Designing a nanobody against Immunity protein 7

The target is Immunity protein 7 of a polymorphic toxin system from Oryzihumus leptocrescens, possibly just one domain of it.

Target sequence: MPAGGHPDPTAYRAVEGRLRAATDRGAVLDDPSDTELLGLLEDIDAGEGSCLIVERLDDRSGQTYVQVLRTEADPGWEVEHRAGSPERHFHTVVGDIESAHHLVAGWALDRPDWLGSVPWTRVEFNP

Starting nanobody, numbered sequentially like the target: EVQLVESGGGLVQAGGSLRLSCVASGIILSGRPLAWYRQPPGNERDWVATIVGDRTKYADSVKGRFTVSRDNAKNTLYLQMNSLEPEDTATYYCWDIRGNIWGQGTLVTVSS

Predicted structure:
């Protein structure tokens, strides 16, 4: 049984990640690089998609992912991440593609700065 | 087993309307990113619309004519198609993006 707490925040992945990136336009990338994630966001910014989802497949429950939605409203990028359960689901909005990419790539590549770089709002889900 | 089943297709005159349904079993659709695609005869599947949460996006060719909605109580995704044109003739599919699950499709034929 795993510990009931958050993983050590200073730990880095020592071995290949098990990530899957997908867009609503059918793009699918396994273990995407920083540059590949930017490319998917650039496609969305150019109108070749609306959303990007990146999921950690080693969480077989499907509850560990980041999601980006390009909106027409200001700012223009909604970013959400789920950290293992519906109760740990967080939302922010950012104004440019560089900020969206920082969050997605930081999450995906387990960088130290992404989580603290923006204010997150916990989202409640009611059935 | 997770399944998506489309229905509501048929033959309709140009200018007419149809509502397609996509009923899910084995998976809860609420909150999930979903899309509608269509495959015209002899062509590849084309993106029609996406819904994420309460946000919707549409292909330019269908904006103002098609509307996506979701009924969470019925676990169903809808596509309301108005002002149909012969160019809308296609097999229509719903798609669960995260699970990469496609329905079997429902045929829409728009006669001139």
């Amino acid at each position: 049984m795993p510990a009931g707490g958050h993983p050590d925040p200073t730990a880095y992945r020592a071995v290949e990640g098990r990530l899957r990136a997908a867009t609503d336009r059918g793009a699918v990338l396994d273990d995407p690089s920083d540059t590949e994630l930017l490319g998917l966001l650039e496609d969305i910014d150019a109108g070749e998609g609306s959303c990007l989802i990146v999921e950690r497949l080693d969480d077989r429950s499907g509850q560990t992912y980041v999601q980006v939605l390009r909106t027409e409203a200001d700012p223009g990028w909604e970013v959400e991440h789920r950290a293992g359960s519906p109760e740990r689901h967080f939302h922010t909005v950012v104004g440019d593609i560089e900020s969206a990419h920082h969050l997605v790539a930081g999450w995906a590549l387990d960088r130290p700065d992404w989580l603290g770089s923006v204010p997150w709002t916990r989202v409640e889900f009611n059935p | 087993e997770v399944q998506l089943v489309e229905s509501g297709g048929g033959l309709v005159q140009a200018g007419g309307s149809l509502r397609l349904s996509c009923v899910a079993s084995g998976i809860i659709l609420s909150g999930r990113p979903l899309a509608w695609y269509r495959q015209p005869p002899g062509n590849e599947r084309d993106w029609v619309a996406t819904i994420v949460g309460d946000r919707t996006k549409y292909a330019d060719s269908v904006k103002g004519r098609f509307t996506v909605s979701r009924d969470n109580a019925k676990n169903t995704l809808y596509l309301q198609m108005n002002s149909l044109e012969p160019e809308d003739t296609a097999t229509y599919y719903c798609w669960d993006i995260r699970g990469n699950i496609w329905g079997q499709g429902t045929l829409v034929t728009v006669s001139s």

Every structure and outcome here is a computed prediction, and none has been measured.

1. Problem: What happens when the binder's CDR3 changes from I to R at position 97? Solution: The mutant ranks far worse than the starting design. I97 rests against the target's D24 and I53, whereas with arginine no reliable binding pose emerges. A long, charged side chain probably fits poorly in this partly hydrophobic spot, even with an acid nearby.

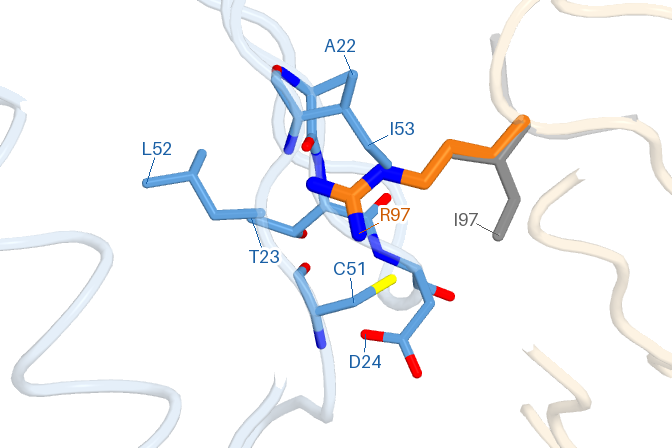
The I to R replacement at position 97, overlaid on the earlier design's pose, with the old side chain gray, the new one orange and target residues, including D24 and I53, blue. Each close-up shows one of several predicted models, with close polar atoms joined by dashes; only those that persist from model to model count as bonds in the text.

2. Problem: How does the starting design respond to W to Y at position 95 and R to E at position 98, both in CDR3? Solution: The ranking is about the same. Y95 gives up tryptophan's contact with target D24 and only grazes G26. E98 stays against target I53 but faces E55 with a like charge. Meanwhile, binder R32 takes over the salt bridge to E55 and the hydrogen bond to the target's G62 backbone, which may compensate. Neither replacement is kept.

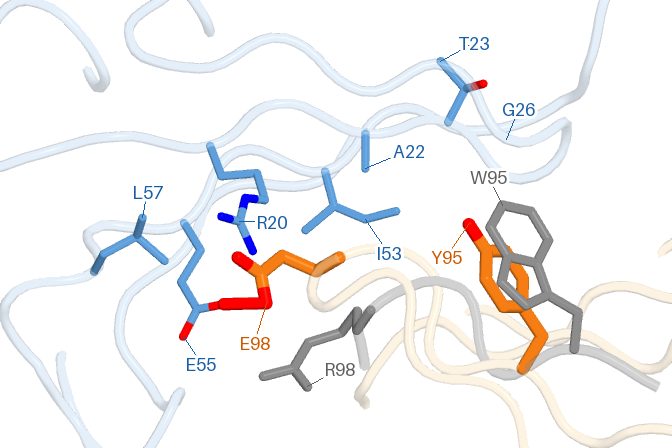
W to Y at position 95 and R to E at position 98, with target G26, I53 and E55.

3. Problem: What does G to R at position 53, in the binder's CDR2, do? Solution: This mutant outperforms the starting design in silico and becomes the best design so far. The glycine has no steady contact with the target. Arginine reaches a target strand to form a salt bridge with E80, and also lies against V123 and F125. Its charged tip and long hydrocarbon stem seem well matched to an acid with hydrophobic neighbors.

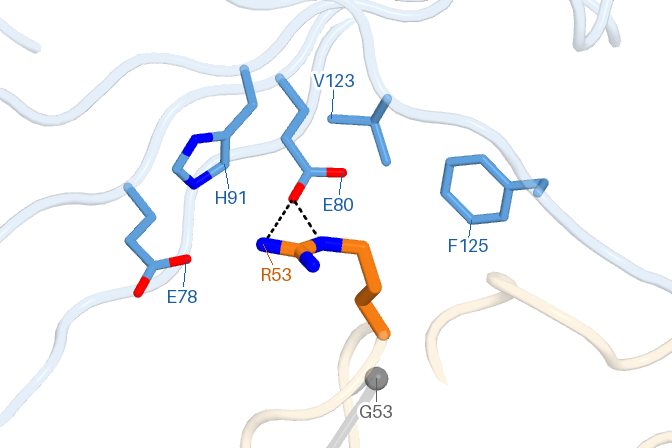
G to R at position 53, with target E80, V123 and F125.

4. Problem: With R53 in place, what follows from S to L at position 30 in CDR1? Solution: The mutant is inferior by the score and is dropped. Serine donates or accepts a hydrogen bond at the backbone of target N126, while leucine leans on F125 instead. Elsewhere, binder K63 loses its salt bridge to target E72. The new hydrophobic contact apparently does not repay the polar ones lost.

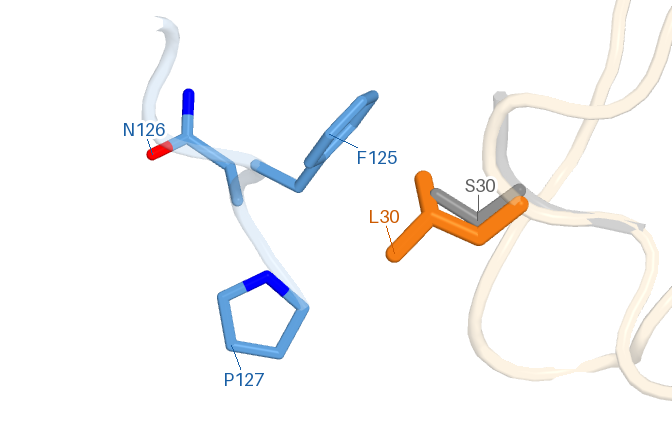
S to L at position 30, with target F125, N126 and P127.

5. Problem: How does R to K at position 98 compare with the best design so far? Solution: The two rank about level, and R98 stays. Lysine preserves the contacts with target I53 and Y65, the salt bridge to E55 and the hydrogen bond to the G62 backbone. Its own backbone also bonds to target R20. One long, positive side chain appears to stand in for the other.

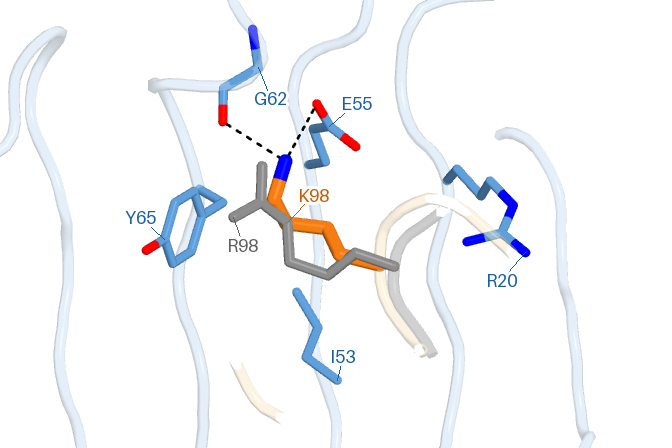
R to K at position 98, with target R20, I53, E55, G62 and Y65.

6. Problem: What comes of pairing G to R at position 31, in CDR1, with R to T at position 98? Solution: The pair underperforms by a wide margin in silico and is discarded. R31 only brushes the target around Q67 and F125, much as glycine does. The short T98 still touches target I53 but lets go of E55, G62 and Y65, and binder R53 slips off target F125. Either replacement could be responsible.

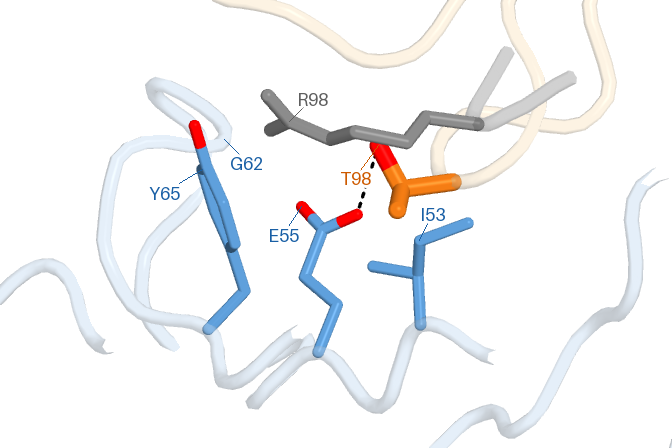
R to T at position 98, with target I53, E55, G62 and Y65.

7. Problem: What is the effect of R to Q at position 98 on its own? Solution: The score is essentially unchanged, so arginine remains. Glutamine still lies against target I53 and Y65, and a hydrogen bond to E55 takes the place of the salt bridge. This suggests that position 98 does not need a positive charge. Binder K63 again parts from target E72, here at no net cost.

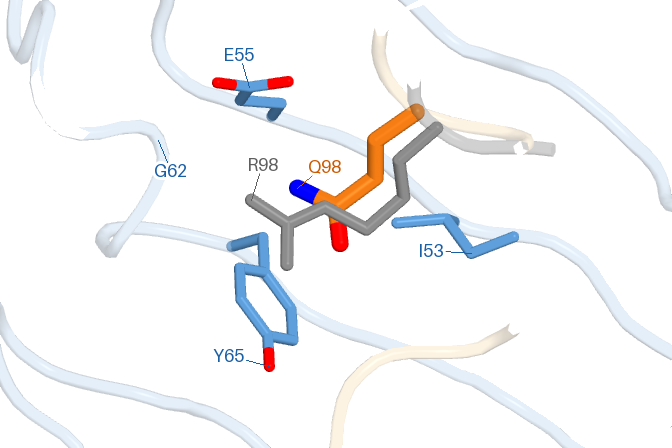
R to Q at position 98, with target I53, E55 and Y65.

8. Problem: How do S to E at position 30 and I to L at position 97 fare together? Solution: They rank worse than the best design so far, and neither is kept. E30 exchanges the hydrogen bond to target N126 for contact with F125, as leucine did there. L97 holds target D24 and I53 and adds A22 and T23, but binder R98 comes away from I53. The shared pattern at position 30 is suggestive, though this pair cannot separate the causes.

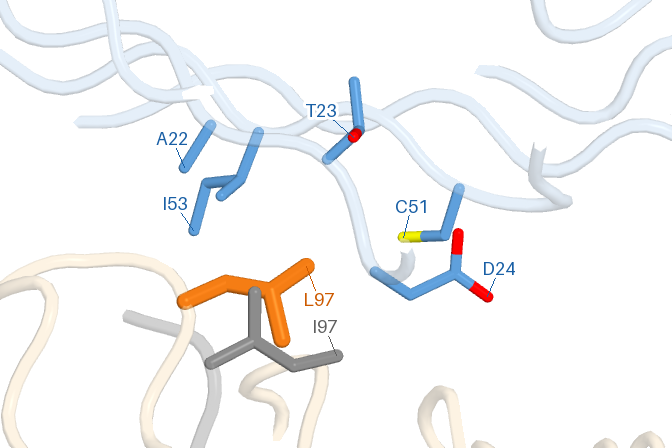
I to L at position 97, with target A22, T23, D24 and I53.

9. Problem: What about G to D at position 31, in CDR1, with K to T at position 57, in CDR2? Solution: The mutant is superior by the score, and both replacements join R53 in the best design so far. Where glycine hardly meets the target, D31 forms a salt bridge with R82 and sits against F125. T57 gives up lysine's salt bridge to target E72, but hydrogen-bonds to S50 and nestles against S50 and T71. Both look like good local fits, and the gain cannot be assigned to either alone.

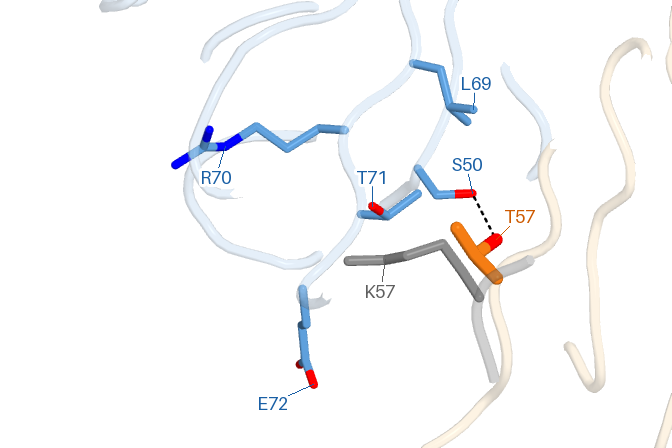
K to T at position 57, with target S50, T71 and E72.

10. Problem: What happens to this new design with T to S at position 57? Solution: It ranks worse, so threonine stays. Serine keeps the hydrogen bond to target S50, but without threonine's methyl group it no longer fits snugly against S50 and T71. That close fit probably matters, although binder R98 also loses its salt bridge to target E55 in this model.

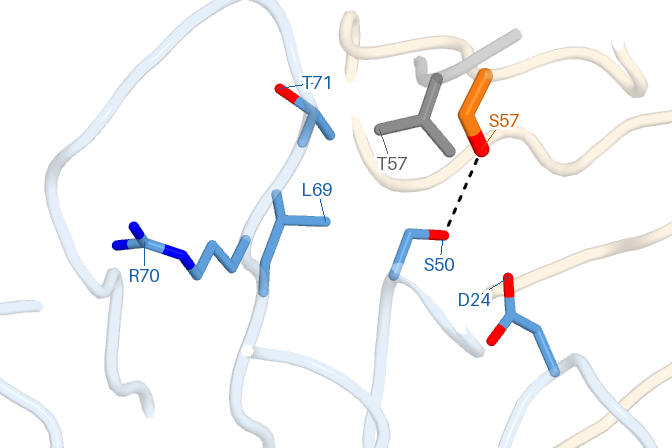
T to S at position 57, with target S50 and T71.

11. Problem: Where does T to L at position 50, in CDR2, together with R to H at position 98, leave the binder? Solution: It is far inferior by the score, and the pair is set aside. L50 still touches target D24 but cannot hydrogen-bond to it as threonine does, and binder T57 loses its hold on target S50. H98 stays against target I53 and Y65 without bonding to E55 or G62. Polar contacts disappear at both sites, so both may contribute.

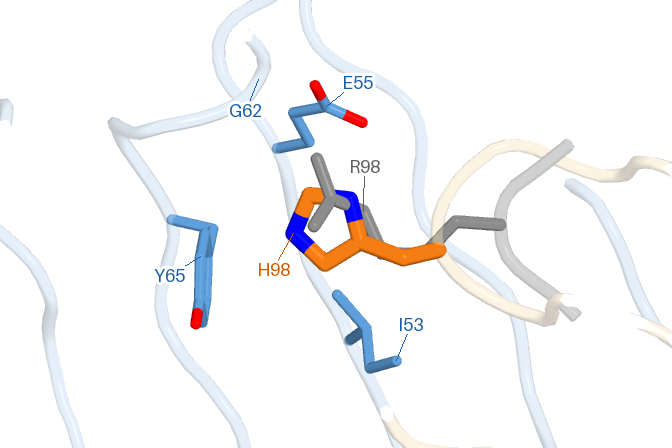
R to H at position 98, with target I53, E55, G62 and Y65.

12. Problem: How does the design take P to L at position 33, in CDR1, plus T to I at position 57? Solution: It performs about equally in silico, and P33 and T57 remain. L33 meets target I53 just as proline does. I57 has no hydroxyl to bond with target S50, yet stays close against S50 and T71. Read alongside the serine mutant, this hints that a branched shape matters more at position 57 than the hydrogen bond.

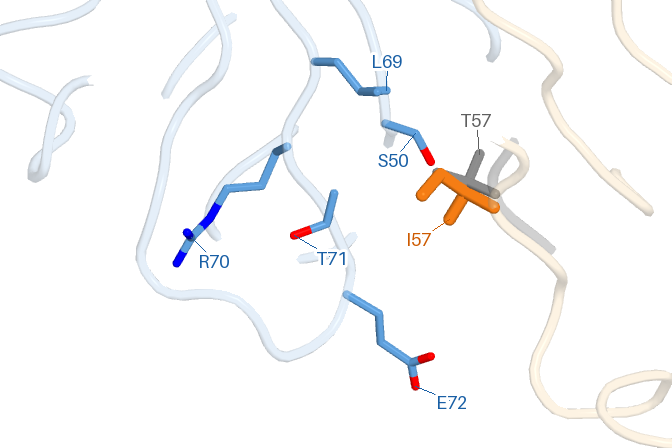
T to I at position 57, with target S50 and T71.

13. Problem: What results from T to N at position 50 and W to Y at position 95? Solution: The mutant ranks far worse and is not carried forward. N50 keeps the hydrogen bond to target D24 and adds one to S50, but binder T57 loses its close fit with target S50 and T71. Y95 merely skims D24, where tryptophan makes firm contact. Since Y95 was tolerated in an earlier pair, N50 is the likelier cause, though that is unproven.

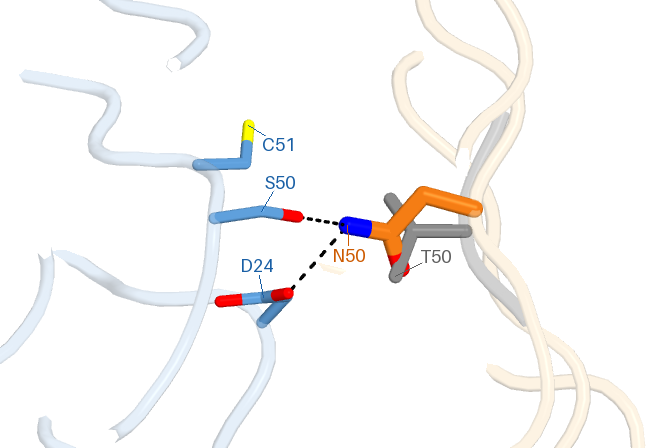
T to N at position 50, with target D24, S50 and C51.

14. Problem: How do R to N at position 55, in CDR2, and R to L at position 98 affect the ranking? Solution: The mutant underperforms in silico, so both arginines stay. N55 still touches target L69 but loses the salt bridge to E78. L98 lies against target E55 and Y65 with no polar group to bond to E55 or G62. Leaving these acidic strand residues without their partners may explain the drop.

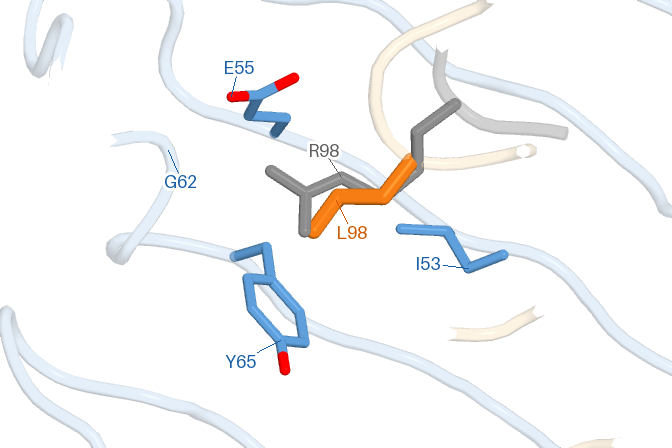
R to L at position 98, with target I53, E55, G62 and Y65.

15. Problem: What if R to G at position 55 accompanies R to Q at position 98? Solution: This pair ranks worse and is dropped. G55 loses target E78 and scarcely reaches L69, while Q98 retains hydrogen bonds to target E55 and the G62 backbone. Because Q98 alone made little difference in an earlier design, the loss of R55 is the more probable cause.

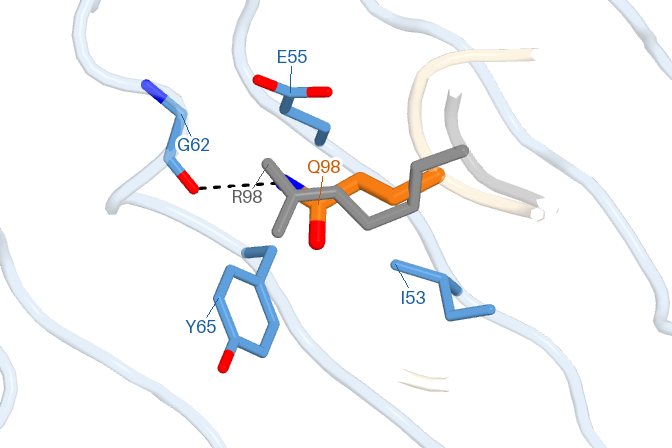
R to Q at position 98, with target I53, E55 and G62.

16. Problem: What is the outcome of D to N at position 31 combined with R to Q at position 98? Solution: The mutant is inferior by the score, leaving the best design so far unchanged. N31 stays against target F125 but has no charge for a salt bridge with R82. Q98 keeps in touch with all of arginine's target partners, so suspicion falls mainly on position 31.

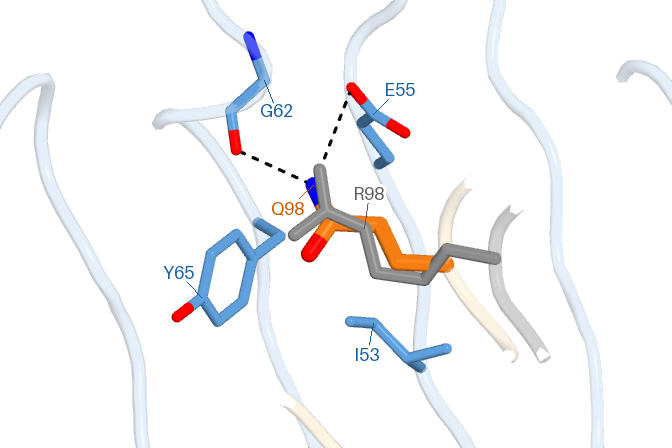
R to Q at position 98, with target I53, E55, G62 and Y65.

17. Problem: How does R to A at position 53 perform? Solution: It ranks worse, and R53 is retained. Alanine loses the salt bridge to target E80 and the contact with V123, and only just reaches F125. As with the original glycine, a small residue seems to leave this patch unused.

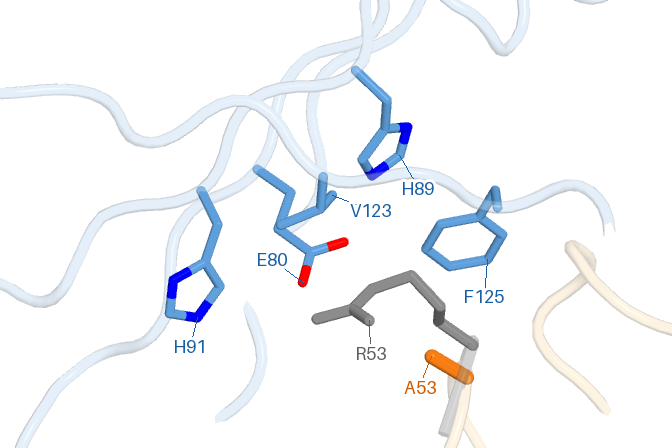
R to A at position 53, with target E80, V123 and F125.

18. Problem: What do D to S at position 31 and T to D at position 50 do together? Solution: The mutant badly underperforms in silico, and neither is kept. S31 reduces the salt bridge with target R82 to a hydrogen bond and leaves F125. D50 bonds to target S50 but puts a negative charge beside D24, threonine's former partner. Repulsion plausibly adds to the damage, and binder T57 again loses close contact with target S50.

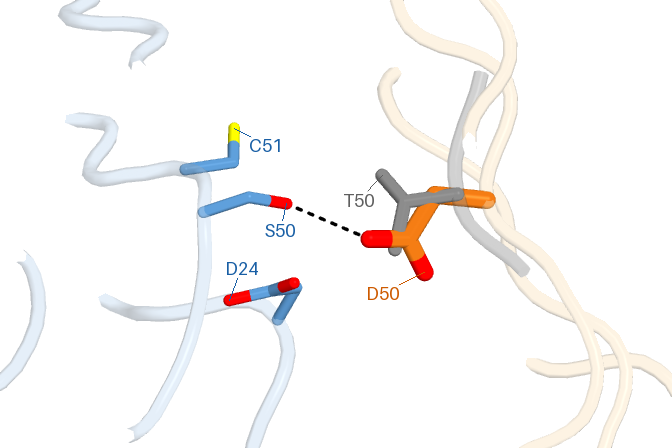
T to D at position 50, with target D24, S50 and C51.

19. Problem: What does D to N at position 31 do by itself? Solution: It ranks worse, so aspartate stays. Asparagine is nearly the same size and keeps the contact with target F125, but the salt bridge to R82 is gone. With no other replacement involved, this is good evidence that the negative charge helps the predicted binding.

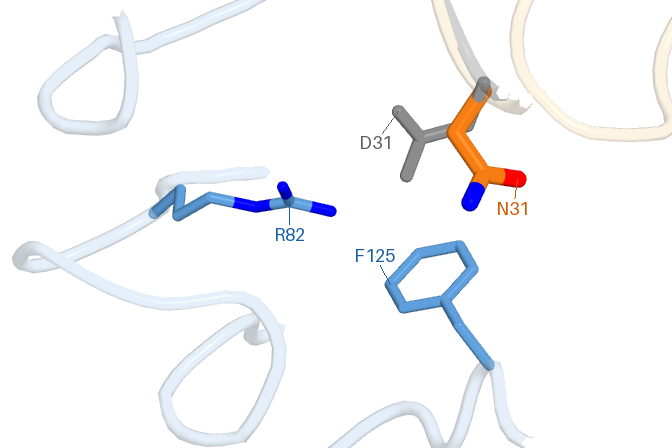
D to N at position 31, with target R82 and F125.

The best design overall is mutant 9, which carries G to D at position 31, G to R at position 53 and K to T at position 57. It ranks far better than the start, and its interface is predicted with confidence.

Final sequence: EVQLVESGGGLVQAGGSLRLSCVASGIILSDRPLAWYRQPPGNERDWVATIVRDRTTYADSVKGRFTVSRDNAKNTLYLQMNSLEPEDTATYYCWDIRGNIWGQGTLVTVSS

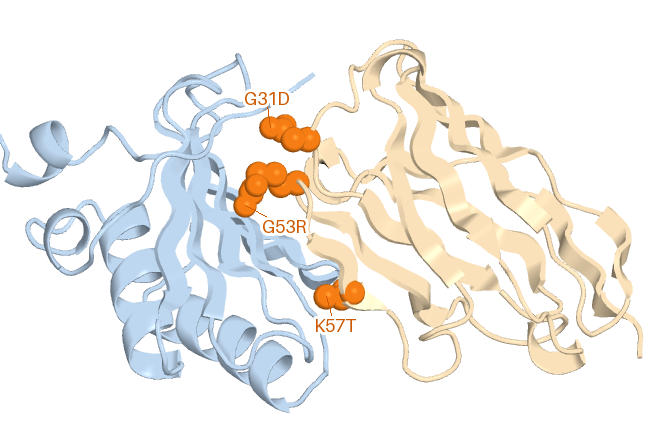
The whole final complex, with the target pale blue, the binder pale orange and the side chains that differ from the start as orange spheres.

The predictions favor a binder that meets the charges on the target's strands with long or oppositely charged side chains. That means an acid at binder position 31 for target R82, and arginine at 53 for E80 and the hydrophobic V123 and F125. Arginine at 55, facing target E78 and L69, also appears useful, though it was only replaced in pairs. Position 98 is more forgiving, with R, K and Q all serving beside target E55.

Along the target's loops, the models favor a close fit. Binder position 57 suits a branched residue, threonine or perhaps isoleucine, against target S50 and T71. Around target D24, they support keeping binder T50, W95 and the hydrophobic I97, with framework Y37 bonding to the D24 backbone and W47 resting on target R25.

The predictions argue against arginine at binder position 97, leucine at 30, serine at 57, tiny residues at 53 and neutralizing D31. They also counsel caution at position 50, where every replacement, always made alongside another, ranks far worse and loosens the fit of binder T57 against the target.